Side-chain changes in a minibinder against a LytR C-terminal domain

The target is a LytR C-terminal domain-containing protein from a Gemmatimonadales bacterium.

Target sequence: MALLARRSPEPPRSATPAIPEPGRRITVEVLNGTPRPGAARAGTRLLRRRGIDVVFYGNADSAVSATEIIVRRGETARGREVRAALGVGRIVLATDTLRRVDVSVVLGPDFTPAGEFYP

Starting binder sequence: DEKKYYIEKMEDGNLKGYQLRNPDPTIFVTIYKGKDGKIYYDIYSPEYDIEDYDIELTPEILEELLELLQ

In silico complex, binder last:
Amino acid sequence: MALLARRSPEPPRSATPAIPEPGRRITVEVLNGTPRPGAARAGTRLLRRRGIDVVFYGNADSAVSATEIIVRRGETARGREVRAALGVGRIVLATDTLRRVDVSVVLGPDFTPAGEFYP
Amino acid sequence: DEKKYYIEKMEDGNLKGYQLRNPDPTIFVTIYKGKDGKIYYDIYSPEYDIEDYDIELTPEILEELLELLQ
């Protein structure tokens, strides 16, 4: 099966001269702060389906008691966009421009999507 | 013409696997073992408008994935 041959990049809607600024997308990482296997994958899938550009998922440094949406760059409005897509989480401003993402989501036990987290 | 993709271990609780990343074009492939013991992958590329999950990895698909990674 030729995966990319069947899913060619969608051509730009606009003509070439008007290229949007690449940094306008909110980039997100999703971190598993629970003991549940695959929780970060589940959160990533949910956010990507709702138009959020999740570029990494994995384990958090430590468990959390509730989901946190940590704004690393910019204003808390970025956190509200992610929270609207996720449906849960407390927005925290903890700026860290050394991170490669705009928002870190640390999933806690209050993240309870329907279905299996992985097959 | 040089390969620029990255491979790193992925851990998500006790779910373990590997994440392969091609930075240009941006392609993410995550390979993991499911509860049934079979190997699955997810693929995500906003540039190619690709987003698929829970796909069983076969040798034929693996060869195609390796051709896509630069």

Every structure and binding outcome described here is predicted by computation, and none has been measured.

The first mutant is Y48L, in a binder loop where the tyrosine rests against target P9. The calculation favors it, and it becomes the running best. The leucine makes no lasting contact with the target. Elsewhere, binder E8 comes to lie against target F56, while binder N14 eases away from target P37. The tyrosine contact appears dispensable, and any benefit is probably indirect.

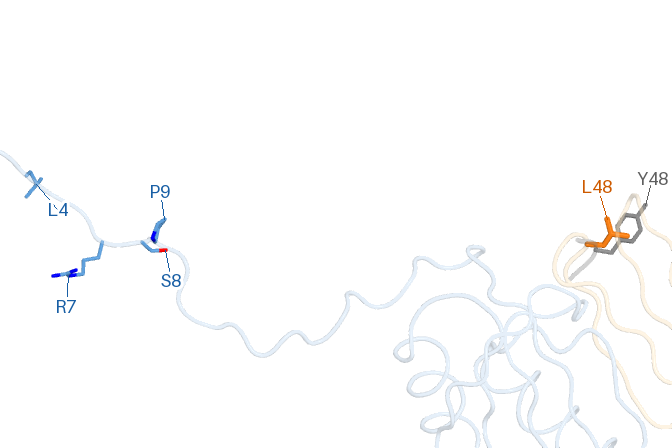
Y48L near target L4, R7, S8 and P9, with the old side chain gray, the new one orange and target residues blue. Each close-up shows one of several predicted models, with close polar atoms joined by dashes; some don't hold up in repeat predictions, and the text doesn't count them.

The next mutant is E11K+N14D+I61E. Binder E11, in the first strand, hydrogen-bonds backbone to backbone with target N59, loop residue N14 grazes target P37, and helix residue I61 stays clear of the target. Computed binding goes up, and all three changes are carried forward. K11 keeps the backbone bond, D14 settles against P37, and E61 remains out of contact. Binder L15 also reaches target R41. A closer fit around this loop may help, though no single change can be credited.

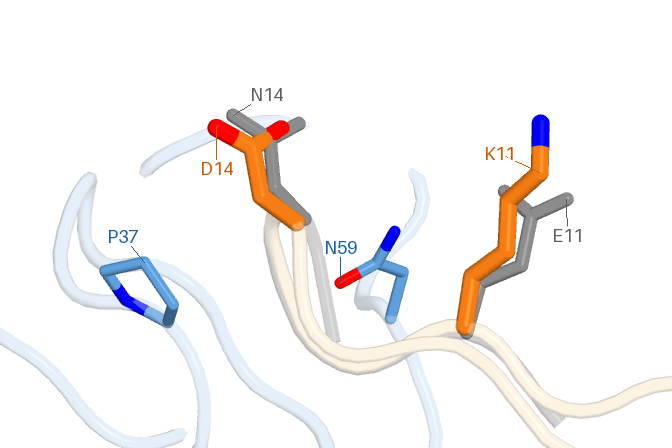
E11K and N14D with target P37 and N59.

P25K replaces a binder loop proline that has no regular contact with the target. This mutant ranks higher and becomes the running best. The lysine does not engage the target either, so the contacts leave the gain unexplained.

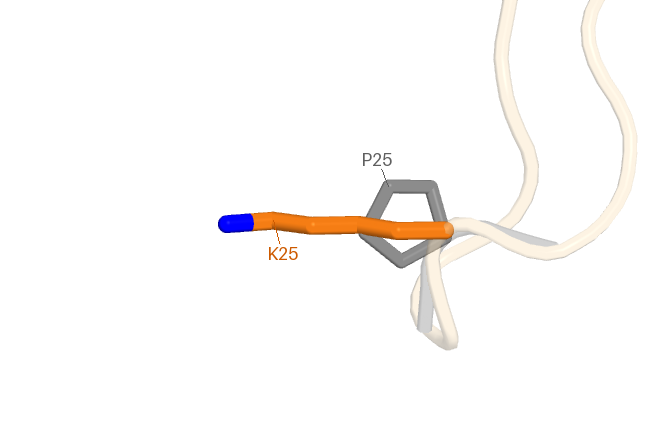
P25K, with no target residue near enough to be drawn.

T30E+D42N+Y44K alters the binder's third and fourth strands. T30 lies against target Y57, D42 forms a salt bridge with target R41, and Y44 leans on target R48 while hydrogen-bonding to target D53. Predicted affinity is far lower, and the mutant is dropped. E30 bridges to R41 and hydrogen-bonds to Y57, but N42 only brushes R41 and K44 loses hold of the target. The binder sits differently, giving up contacts with target G38, V55 and F56. The new salt bridge apparently cannot make up for these combined losses.

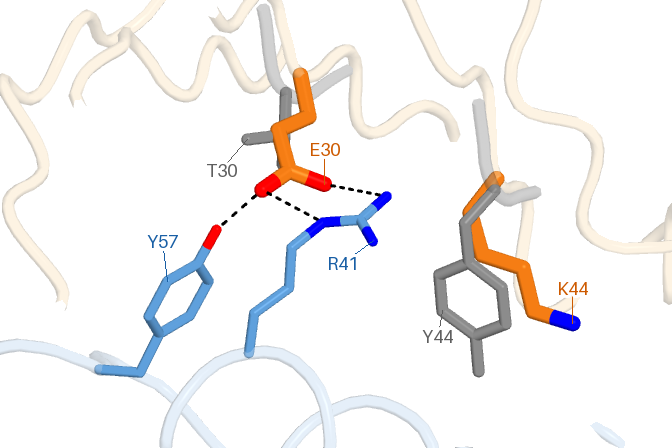
T30E and Y44K with target R41 and Y57, the previous binder superimposed on the new pose.

In M10I+K11E+F28Y, all three changes fall in binder strands. M10 touches target Y57, K11 makes the backbone bond to target N59, and F28 covers target V55. The mutant underperforms in silico and is set aside. I10 touches both F56 and Y57, while E11 and Y28 preserve the earlier contacts. Binder Q19 moves its hydrogen bond from the backbone of target Y57 to that of V55. This rearrangement could be costly, but the contacts single out no cause.

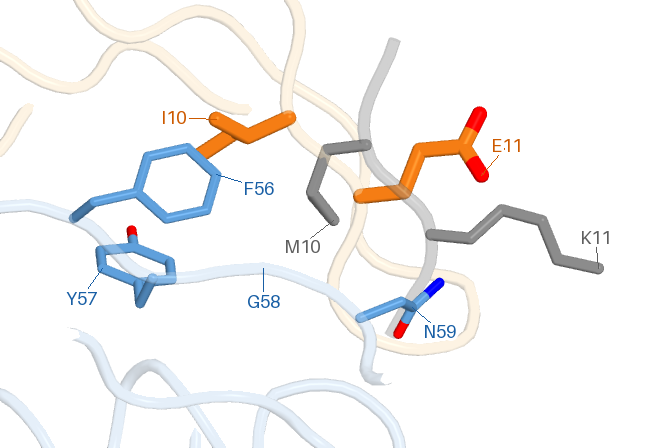
M10I and K11E beside target F56, Y57, G58 and N59.

The next mutant is L15Y+D36M+D42N. Binder L15, in the second strand, nestles among target G38, R41 and Y118. Loop residue D36 skims target P119, and D42 pairs with R41. Computed binding drops sharply, so the running best stands. Y15 touches P37 and Y118 but leaves G38 and R41, M36 is out of contact, and N42 hydrogen-bonds to target Y57 in place of the salt bridge. Binder K35 also lets go of Y118. Both the bulkier ring and the lost charge are plausible causes.

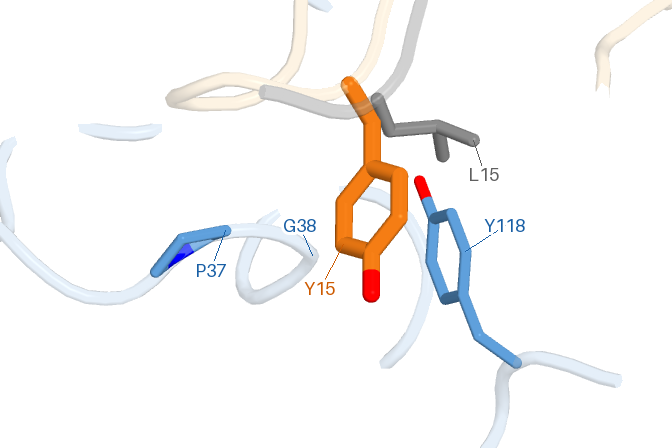
L15Y with target P37, G38 and Y118, the previous binder superimposed on the new pose.

D14G+L15Q+F28Y changes the binder aspartate beside target P37, the leucine among target G38, R41 and Y118, and the phenylalanine over target V55. It ranks lower and is not kept. G14 hardly reaches P37, Q15 retains only Y118, and Y28 stays on V55. Binder K35 loses its hydrogen bond to the Y118 backbone, although binder E61 gains a salt bridge with target R6. Looser packing at positions 14 and 15 is a likely cost, but the changes cannot be separated.

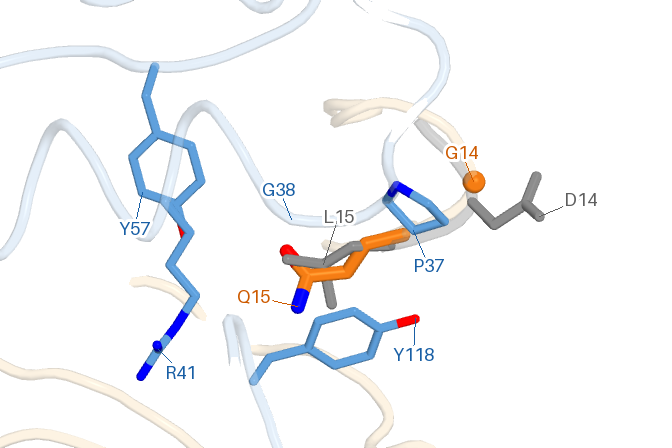
L15Q and D14G with target P37, G38, R41, Y57 and Y118, the previous binder superimposed on the new pose.

F28L changes only the binder ring that covers target V55. The calculation disfavors it, and phenylalanine stays. Leucine still touches V55, and binder E61 pairs with target R6, but the salt bridge from binder E8 to target R100 disappears. A smaller, nonplanar side chain may support this part of the interface less well.

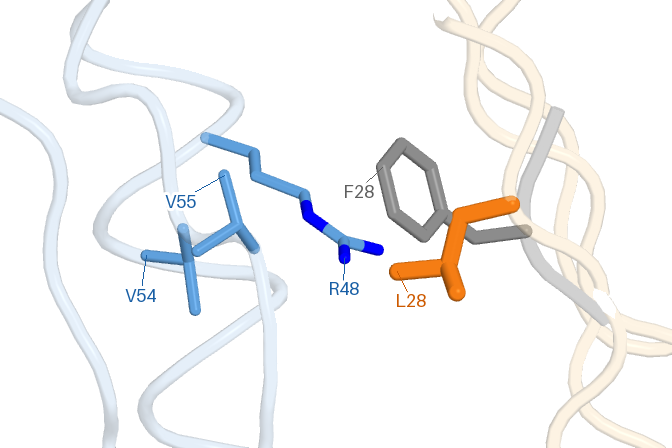
F28L near target R48, V54 and V55.

D42A removes the fourth-strand carboxylate that pairs with target R41. Predicted affinity is much lower, and the aspartate is retained. Alanine does not reach the target, and binder L15 slips off target G38. Since this change stands alone, it is good evidence that D42 matters, probably by offsetting the arginine's charge and holding it in place. It also suggests that D42N contributed to the earlier losses.

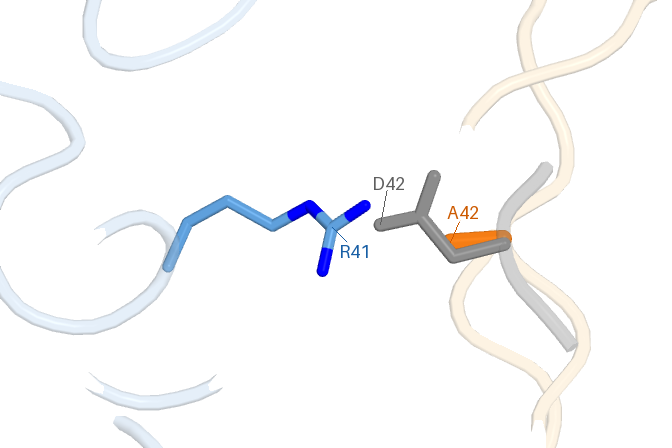
D42A with target R41, the previous binder superimposed on the new pose.

G13D adds a side chain to the binder loop glycine whose backbone hydrogen-bonds to target N59. The mutant ranks far lower and is discarded. D13 makes no lasting contact, and the binder moves on the target. Binder K11 loses its bond to N59, and binder D12 its hydrogen bonds to target N32 and G38. Glycine permits close approaches and backbone angles that other residues tolerate poorly, and this turn probably depends on that freedom.

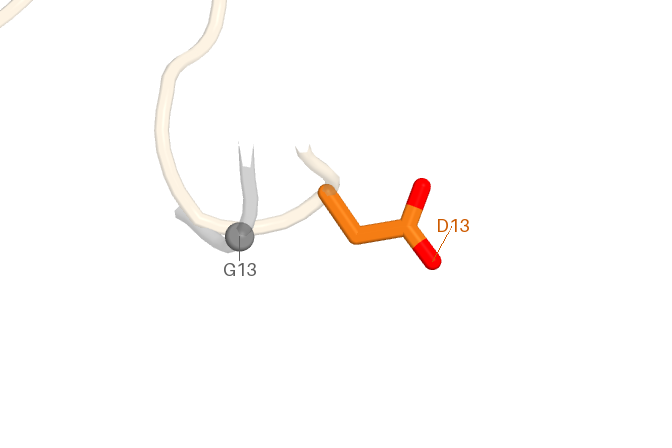
G13D, the previous binder superimposed on the new pose, with no target residue near enough to be drawn.

L15I substitutes an isomer for the binder leucine that touches target G38, R41 and Y118. Computed binding goes down steeply, and leucine stays. Isoleucine keeps only Y118. Binder D12 and Y32 gain contacts with that tyrosine, but binder K35 loses its hold on it, along with its salt bridge to target E116. Isoleucine branches closer to the backbone, so shape seems to matter here beyond hydrophobicity.

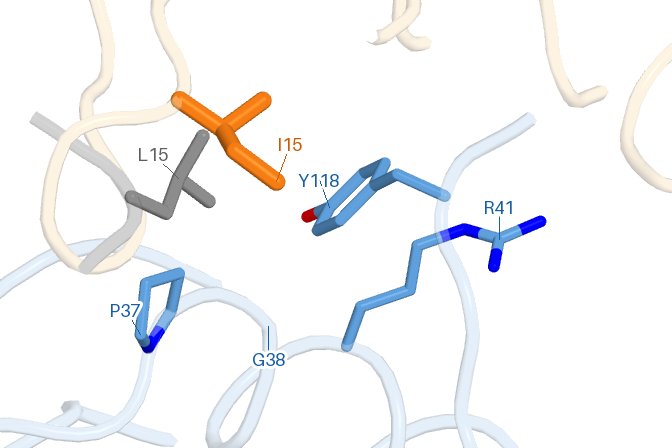
L15I among target P37, G38, R41 and Y118.

In D14N+D42E+Y53F, the outgoing binder residues are D14 against target P37, D42 paired with target R41, and loop residue Y53 against target R45. The calculation disfavors the combination, which is not carried forward. N14 and F53 keep their partners, and the longer E42 bridges to both R41 and R48 while hydrogen-bonding to target Y57. Binder D54, however, loses its salt bridge with R45. The extra contacts may come at the expense of the existing charge pairing, though the effect of D42E is not isolated.

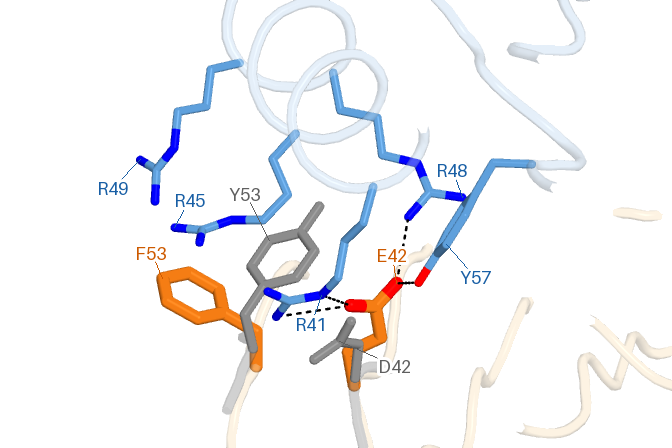
D42E and Y53F with target R41, R45, R48, R49 and Y57.

The next mutant is D12P+G13K+Q19V. Binder D12, in the first strand, fits against target G38 and A40 and hydrogen-bonds to N32 and to the backbone from G38 through R41. G13 bonds to target N59, while Q19, in the second strand, touches target F56 and bonds to the Y57 backbone. The mutant underperforms badly in silico and is dropped. No reliable binding arrangement emerges, so new contacts cannot be described. Proline lacks both the carboxylate and the backbone NH of aspartate, lysine replaces a glycine already found sensitive, and valine has no polar side chain. Any of these could contribute.

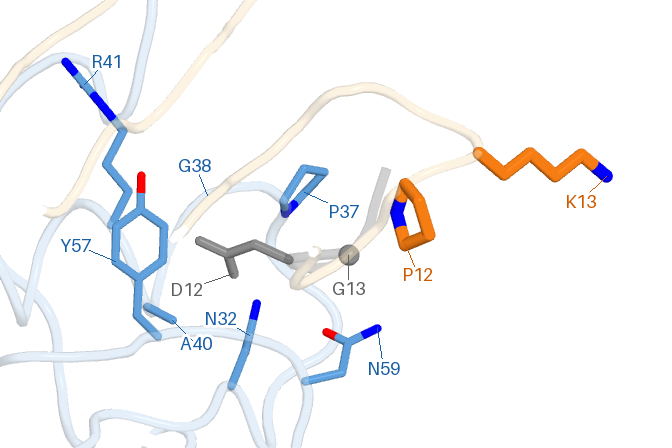
D12P and G13K, overlaid on the running best's pose, with target N32, P37, G38, A40, R41, Y57 and N59.

L15F puts an aromatic ring where the binder leucine meets target G38, R41 and Y118. It is strongly disfavored by the calculation, and the running best is unchanged. Phenylalanine keeps G38 and R41 but loses Y118, and new bonds elsewhere to target Y57 and R7 do not compensate. As with every other replacement of L15, binder K35 loses its hydrogen bond to the Y118 backbone. Leucine seems to fit all three neighbors while leaving Y118 placed for K35.

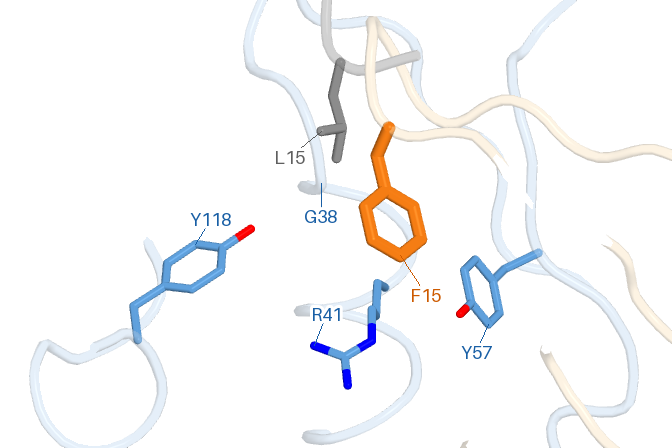
L15F with target G38, R41, Y57 and Y118.

E8Q neutralizes a glutamate in the binder's first strand that lies against target F56 and pairs with target R100. Predicted affinity is lower, so E8 stays. Glutamine preserves the F56 contact but cannot form the salt bridge. The two side chains are nearly the same size, which points to charge as the useful feature.

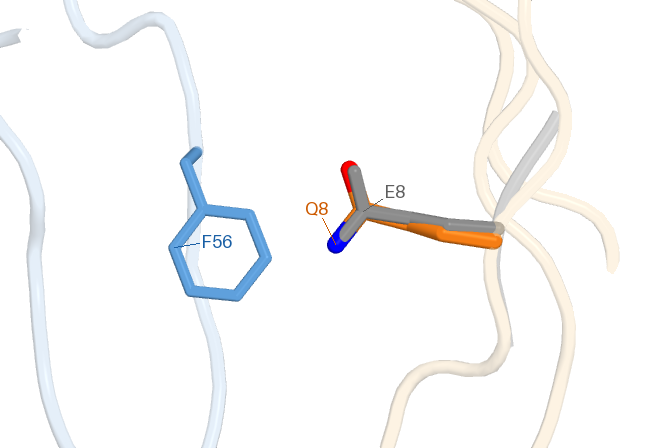
E8Q with target F56, the previous binder superimposed on the new pose.

E8F+D12Y+E51Y exchanges three binder acids for aromatic residues. E8 meets target F56 and R100, D12 bonds to target N32 and the G38 to R41 backbone, and E51, in the fifth strand, rests against target R48. This mutant ranks much lower and is not kept. The prediction cannot place it on the target with confidence. A tyrosine is unlikely to fit where the small D12 carboxylate sits, and less negative charge probably suits this arginine-rich surface poorly, but the individual effects are unknown.

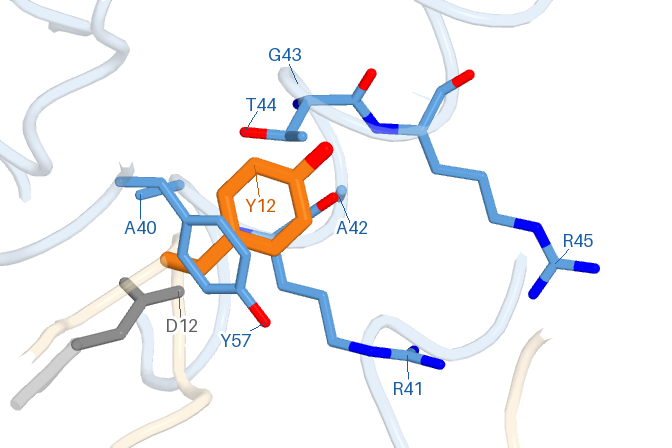
D12Y, overlaid on the running best's pose, with target A40, R41, A42, G43, T44, R45 and Y57.

The best design overall carries E11K+N14D+P25K+Y48L+I61E. It ranks far above the starting binder, and its interface is predicted with confidence.

Final binder sequence: DEKKYYIEKMKDGDLKGYQLRNPDKTIFVTIYKGKDGKIYYDIYSPELDIEDYDIELTPEELEELLELLQ

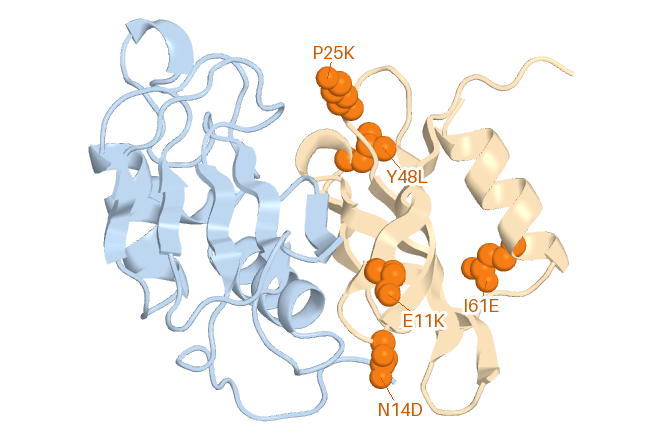
The final complex, with the target pale blue, the binder pale orange and side chains that differ from the start shown as orange spheres.

The predictions favor a binder whose first strand and following turn match the target's backbone. Binder D12 offers a small carboxylate to the backbone groups at the start of the target helix, A39 to R41, although it was only ever replaced alongside other changes. Glycine is favored at position 13, next to target N59, while position 11 bonds through its backbone with either lysine or glutamate. Position 15 calls for leucine, which spans target G38, R41 and Y118 and appears to help binder K35 hold the target's C-terminal end.

The target's arginines favor well-placed acids: binder D42 for R41 and E8 for R100, with D54 also pairing with R41 and R45. Phenylalanine is preferred to leucine at binder position 28, over target V55. Binder M10, Q19 and T30 line target Y57, and the rings of Y32, Y40, Y44 and Y53 meet target P119, R48 and R45, though none of these was tested alone. The calculations argue against neutralizing D42 or E8, adding a side chain at position 13, reshaping L15, or accepting new contacts at the cost of established ones.